# Substitutions in a nanobody directed at a sulfite reductase

The starting design is a 125-residue nanobody modelled with all three CDRs against helices and loops of a sulfite reductase, possibly a single domain of it, from an unclassified Thermopetrobacter.

Target sequence: MPTTIQHIIHPGATSDTPEFPDAPPEWSPAMAVERAKELGIEMTDEIREVIRVLQGAYRDEPEPPLRRLHDALEGRFAKQGGVKHLYAVFGRGPITAGCYLAGLQPPAGAVDQGFGSVA

Starting nanobody: QVQLQESGGGLVQAGGSLRLSCAASGRTSRIHYIGWFRQAPGKEREFVAAIIWIVDLTKYVDSVKGRFTISRDNSKNTVYLEMNSLKPEDTAVYYCGAITNVFALHDWLAAVDYWGQGTQVTVSS

Computed backbone of the complex, before any changes:
Amino acid sequence: MPTTIQHIIHPGATSDTPEFPDAPPEWSPAMAVERAKELGIEMTDEIREVIRVLQGAYRDEPEPPLRRLHDALEGRFAKQGGVKHLYAVFGRGPITAGCYLAGLQPPAGAVDQGFGSVA
Amino acid sequence: QVQLQESGGGLVQAGGSLRLSCAASGRTSRIHYIGWFRQAPGKEREFVAAIIWIVDLTKYVDSVKGRFTISRDNSKNTVYLEMNSLKPEDTAVYYCGAITNVFALHDWLAAVDYWGQGTQVTVSS
């Protein structure tokens, strides 16, 4: 994880008990819960951690490349099996689904990673 | 900016089928939602169906569920509305609309940033 000024600016987020210190201004945890329900994903602590990792990456770089998001998730979840594990947890591409839950626009090329449309 | 162009409307008898197309061009990488809406004469425009671009999730108004199917073809930046078992009450001008706000969750009509020109669908009995 990069030690950026944004990451340092939000270290006190846990002391003020905000669960999502890098959340975009209009995002809320309730939005994420509703979106998870839409996708058939259970909102677990692990899914919440995926959201935090993605929001952190966007706080550090507003338009992060797909590789940056992949590497952030791979590193954070390495012990669980990395991004491959997250594919199983989400039941679809974790970067596009994670960005949807996190209120983030996914990077160019990300839409080619996910499972096909239900329709 | 984003440009949207509808096609595929026409006259069809009740029980028939039509396939509408919405071709998107311009800065389409910023689109979060693409939806179909319709407006009958003297009525307000109403939501019909939407596809959430980044997760390919579809949504429908109850009156069209089971009859209409929204889908997309990313290689052509095109969204389709396949309309089956058409009824006279489906008669309207059909518009596609694009939403770029990733926070839009409700009130789809109010959230549309870009509209197409519309295509007429007329269902005769």

Every structure and outcome here is predicted, and none is measured. Residues are numbered sequentially along each chain, not by an antibody scheme.

The nanobody's H32, I52, I54 and V55 gather around target Y100, while its L57 and K59 meet target E38. Target R35 forms hydrogen bonds with the nanobody's Y33 and V102 backbone. In CDR3, F103 lies against target P24, E26, W27, M31 and G103. Each mutant is built on and compared with the incumbent, the best design so far. Substituted residues always belong to the nanobody.

1. V55->Y replaces a CDR2 valine that rests against target L39 and Y100 and makes a backbone hydrogen bond to target R92. The mutant scores far below the starting design and is dropped. It has no reliable pose, possibly because the site cannot accommodate an aromatic ring.

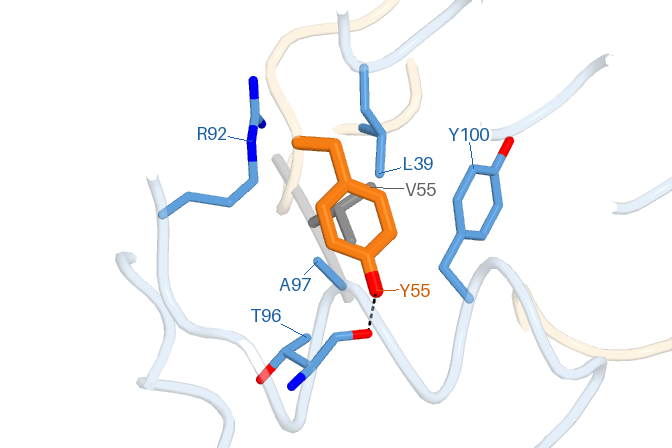
V55->Y is shown with the old side chain in gray, the new one in orange, and target L39, R92, T96, A97 and Y100 in blue. Dashes in these pictures mark polar contacts in a single prediction; the discussion ignores those that don't recur across predictions.

2. W53->L, V102->I and A110->T come together. W53 grazes target V111, V102 touches target G103 and Q105 besides bonding to R35, and A110 has no stable contact. The set is predicted to be helpful and gives the new incumbent. I102 keeps the backbone bond and meets target L104. The pose shifts: nanobody H32 leaves target Y100, while nanobody L53, N74 and N77 engage the target stretch from G114 to G116. That added surface may explain the gain, though no substitution is isolated.

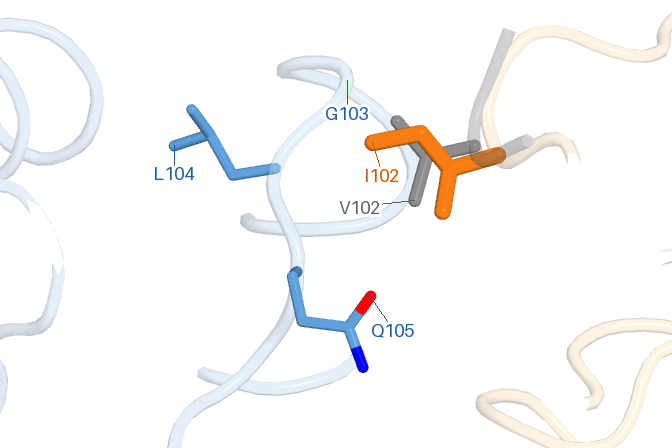
V102->I is shown beside target G103, L104 and Q105.

3. T28->V removes a hydroxyl from a CDR1 residue that brushes target F115 and G116. The change is predicted to be harmless, but it is not kept. V28 makes no lasting contact, suggesting that the threonine's light touch contributes little.

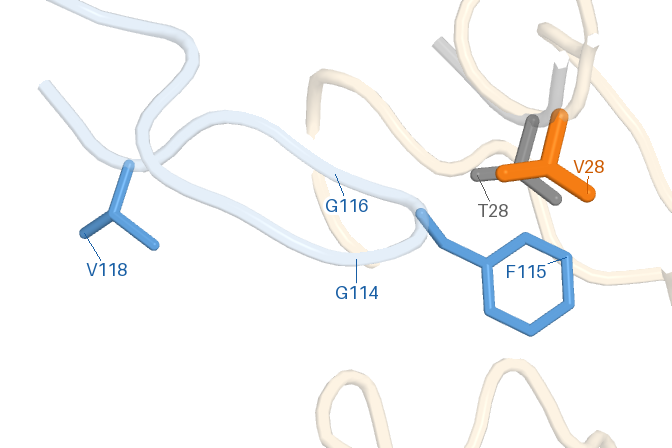
T28->V appears near target G114, F115, G116 and V118.

4. T28->I, I52->F and K59->R enlarge three side chains. T28 skims target F115 and G116, I52 leans on target Y100, and K59 forms a salt bridge with target E38. This mutant scores far below the incumbent and cannot be placed with confidence. A phenylalanine crowding target Y100 is a plausible cause, but the other substitutions may share the blame.

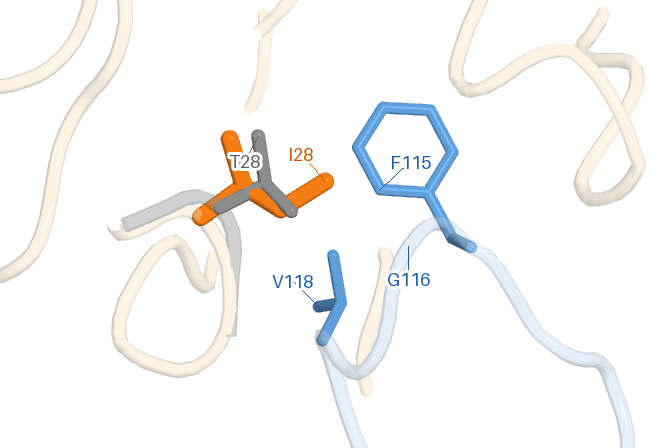
T28->I is laid onto the earlier design's pose, near target F115, G116 and V118.

5. V55->L, K59->I and A104->I alter the valine against target L39 and Y100, the lysine paired with target E38, and an alanine with a backbone hydrogen bond to target R35. Together they are predicted to be very harmful, and no dependable pose emerges. Isoleucine cannot form the salt bridge, and leucine, like tyrosine earlier, may be too large for position 55.

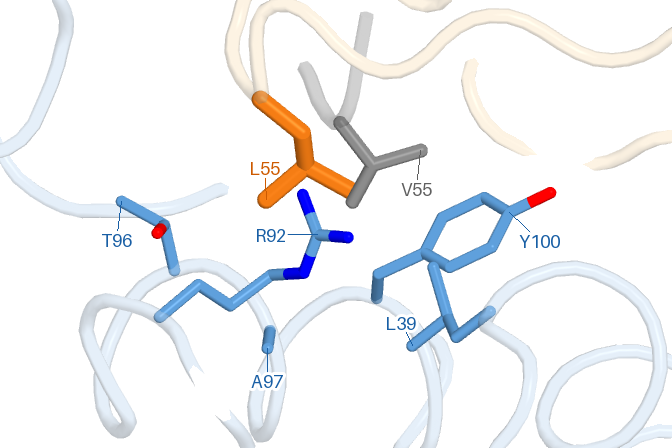
V55->L is drawn among target L39, R92, T96, A97 and Y100.

6. Y33->E, I34->M, I54->M and A104->E span all three CDR regions. Y33 and A104 hydrogen-bond to target R35, I34 touches target F115, and I54 sits against target T96, Y100 and P106. The mutant scores about level with the incumbent, which stays. E33 and M34 have no stable partners, E104 only grazes target R35, and M54 meets target C99, Y100 and P106. Nanobody H32 regains target Y100, while the K59 salt bridge and N74 contacts disappear. Neither glutamate forms a salt bridge with target R35, which may be why the complementary charge brings no evident benefit.

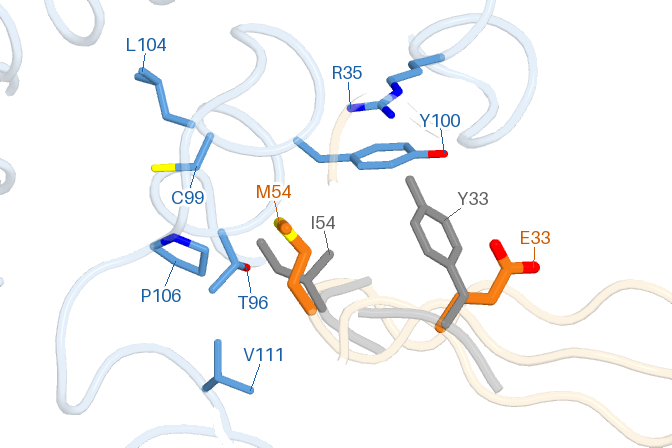
I54->M and Y33->E are shown with target residues including R35, C99, Y100 and P106.

7. T28->I, I52->V, I102->V and F103->E are combined. T28 lies at the fringe near target F115, I52 meets target Y100, I102 contacts target R35 and L104, and F103 covers the target patch around W27 and M31. The result scores below the incumbent. Both valines keep the earlier partners and I28 settles against target F115 and G116, but E103 retains only target E26, a like charge. Lost nonpolar contact and repulsion there are the likeliest causes.

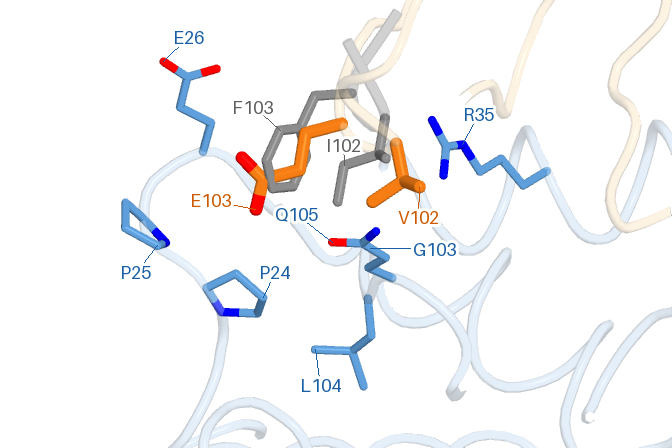
F103->E and I102->V appear with target residues including P24, E26, R35 and L104.

8. I34->M, I52->V, I54->S and L105->G replace four branched hydrophobic residues. I34 touches target F115, I52 and I54 flank target Y100, and L105 rests on target M31, E34 and R35. The mutant scores above the incumbent, and all four substitutions carry forward. V52 holds target Y100, now joined by nanobody L57, but S54 makes only glancing contacts, and M34 and G105 make no stable ones. Nanobody N74, N77 and H106 also lose interactions. The contacts do not explain the gain, although smaller side chains might let the loops settle more easily.

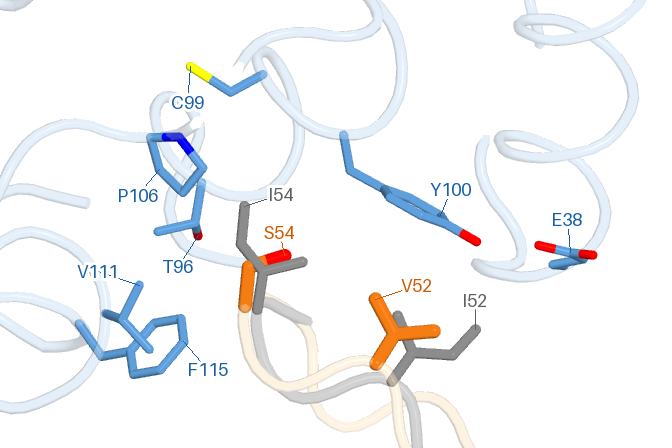
I54->S and I52->V are drawn with target residues including T96, Y100, P106 and V111.

9. H32->N changes a CDR1 histidine that now lies against target Q105. It is predicted to be helpful and joins the incumbent. N32 hydrogen-bonds to the same glutamine. An amide can both donate and accept such bonds, and this better polar match probably accounts for the improvement.

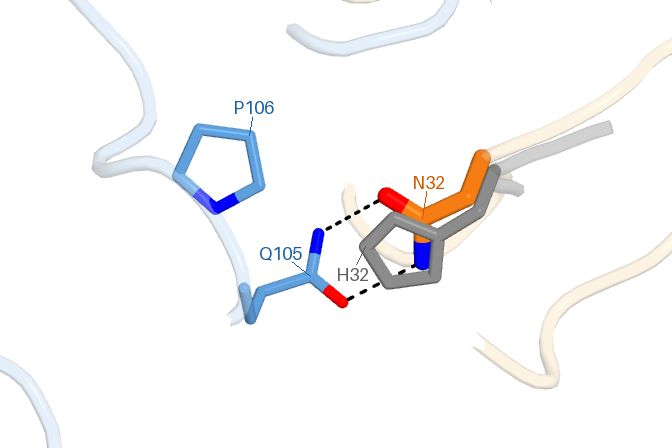
H32->N is shown beside target Q105 and P106.

10. S29->T, L53->V, I102->V and F103->L are made together. S29 and L53 lightly touch target Q105 and V111 respectively, I102 spans target G103 to Q105 and bonds to R35, and F103 covers target E26, W27, M31 and G103. The set is predicted to be harmless and is not adopted. All four positions keep their partners, suggesting that leucine can supply much of the nonpolar surface needed at 103.

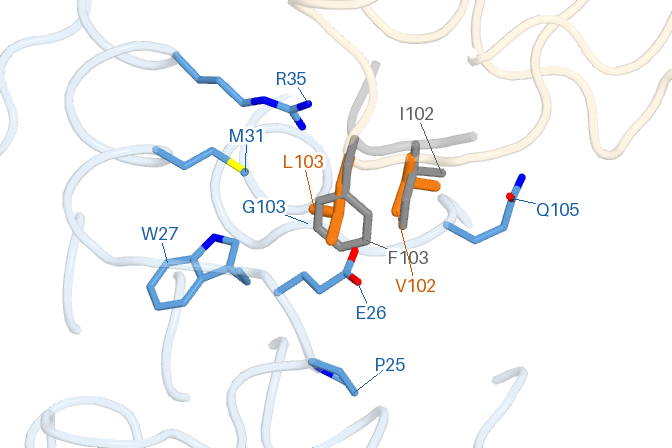
F103->L and I102->V appear with target residues including W27, M31, G103 and Q105.

11. L53->Y puts an aromatic ring where leucine just reaches target V111. The mutant scores below the incumbent. Y53 makes the same faint contact, so the interface offers no clear reason. A cost for bulk here would fit the gain in mutant 2, which removes a tryptophan from this position.

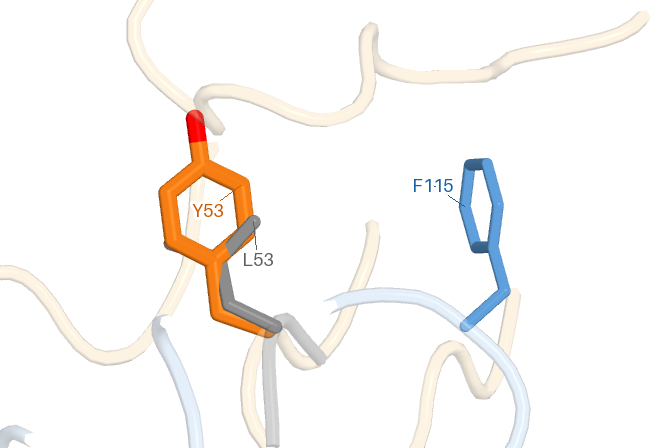
L53->Y is drawn near target F115.

12. R30->N removes the CDR1 charge that pairs with target E63. The prediction is essentially unchanged, and the arginine stays. N30 merely brushes target Q105, so the salt bridge seems dispensable, perhaps because water competes for both charges.

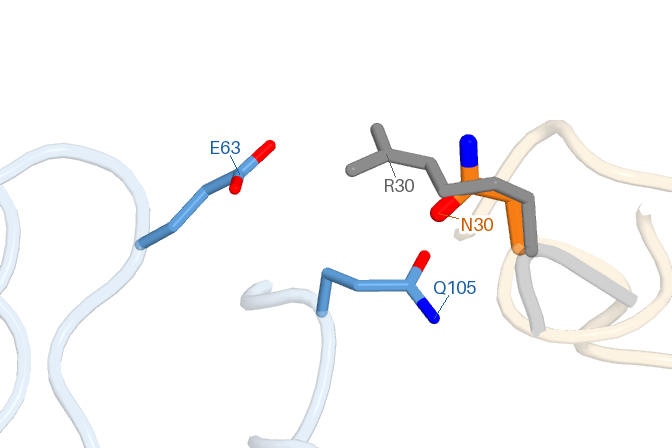
R30->N is shown with target E63 and Q105.

13. L109->V shortens a CDR3 residue with no persistent target contact. The mutant scores on a par with the incumbent and is not kept. Valine also stays clear of the target, which probably explains the indifference.

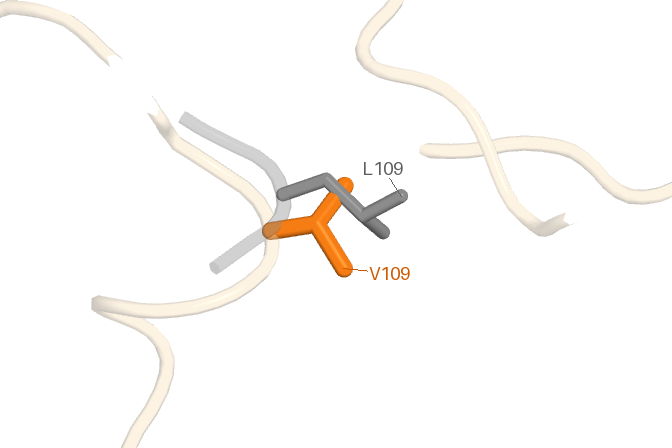
L109->V is shown with no target residue close enough to draw.

14. A111->S adds a hydroxyl to another CDR3 residue lacking a stable partner. It is predicted to be harmless, leaving the incumbent in place. The serine finds no partner either and presumably adds nothing to the interface.

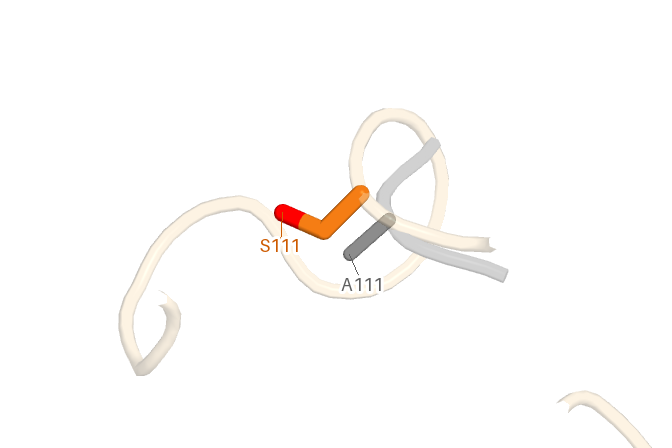
A111->S appears with no target residue in drawing range.

15. S29->L, R30->S, L53->W and L57->K alter CDR1 and CDR2. S29 and L53 have marginal contacts, R30 pairs with target E63, and L57 lies across target E38 and Y100. The mutant scores far below the incumbent and has no trustworthy pose. Since losing R30 alone is tolerated, likelier causes are renewed bulk at 53 and a charge replacing nonpolar contact at 57.

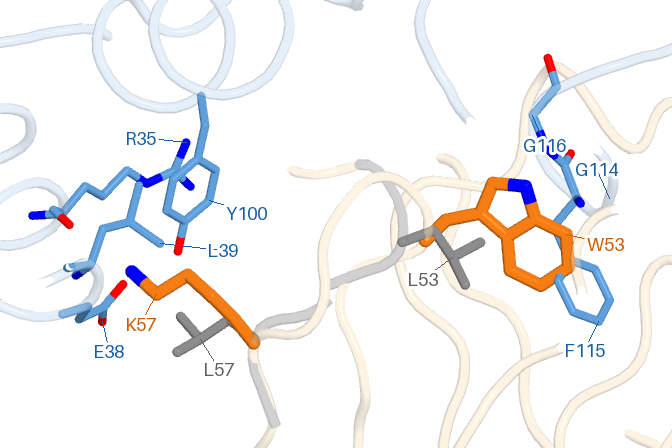
L57->K and L53->W are laid onto the earlier design's pose, near target residues including E38, Y100 and F115.

16. F103->W enlarges the ring that covers target E26, W27, M31 and G103. The substitution is predicted to be harmful. W103 reaches target P24 but leaves target G103, and nanobody V55 loses target A97. The larger ring may disturb the fit as far away as CDR2.

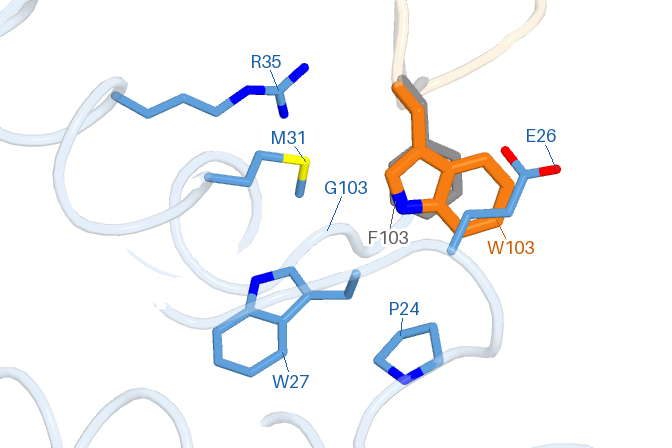
F103->W is drawn among target P24, E26, W27, M31, R35 and G103.

17. G26->L, R30->E, L57->G and F103->S are combined. G26 has no stable contact, R30 pairs with target E63, L57 meets target E38 and Y100, and F103 occupies the target's W27 patch. This mutant scores far below the incumbent. The pose shifts, L26 and G57 make no lasting contact, E30 only skims target Q105, and S103 keeps just target E26. Nanobody V55 again loses target A97. Stripping nonpolar contact from two parts of the interface probably drives the decline.

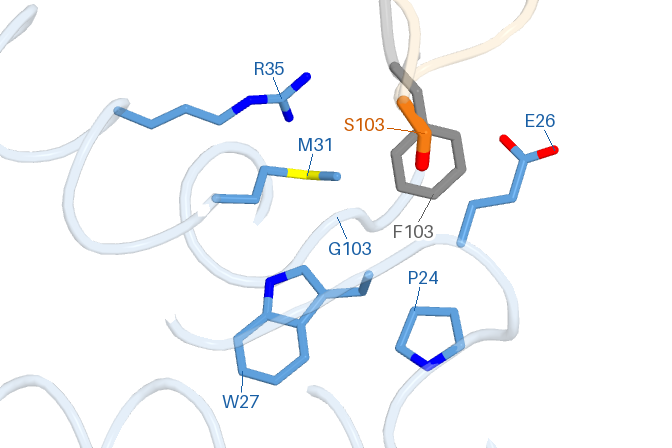
F103->S is shown with target P24, E26, W27, M31, R35 and G103.

The best design overall is mutant 9, which carries H32->N, I34->M, I52->V, W53->L, I54->S, V102->I, L105->G and A110->T. It scores far above the start, and its interface is confidently predicted.

Final nanobody: QVQLQESGGGLVQAGGSLRLSCAASGRTSRINYMGWFRQAPGKEREFVAAIVLSVDLTKYVDSVKGRFTISRDNSKNTVYLEMNSLKPEDTAVYYCGAITNIFAGHDWLTAVDYWGQGTQVTVSS

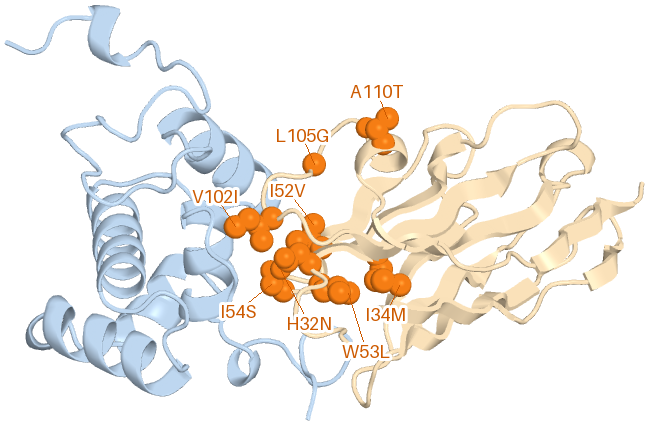
The final complex shows the target in pale blue and the nanobody in pale orange, with side chains that differ from the start as orange spheres.

The predictions favor a binder that covers two largely nonpolar sites with side chains of restrained size. Around target Y100, they favor the aliphatic set V52, V55 and L57. At target W27 and M31, they favor phenylalanine at binder position 103, with leucine tolerated in one combination. Binder I102 adds contact along target G103 to Q105.

Polar groups complete the modelled interface. Binder N32 bonds to target Q105 and is the only gain traced to a single substitution. Binder Y33 and the backbone at 102 and 104 hold target R35, binder K59 pairs with target E38, and binder H106 bonds to target E34 in the final model. Single changes at binder positions 28, 30, 109 and 111 make little difference.

The predictions disfavor tyrosine at binder position 53, tryptophan at 103 and, most strongly, tyrosine at 55. On the weaker evidence of combined substitutions, they also disfavor larger side chains at 52 and 55, lysine or glycine at 57, and serine or glutamate at 103.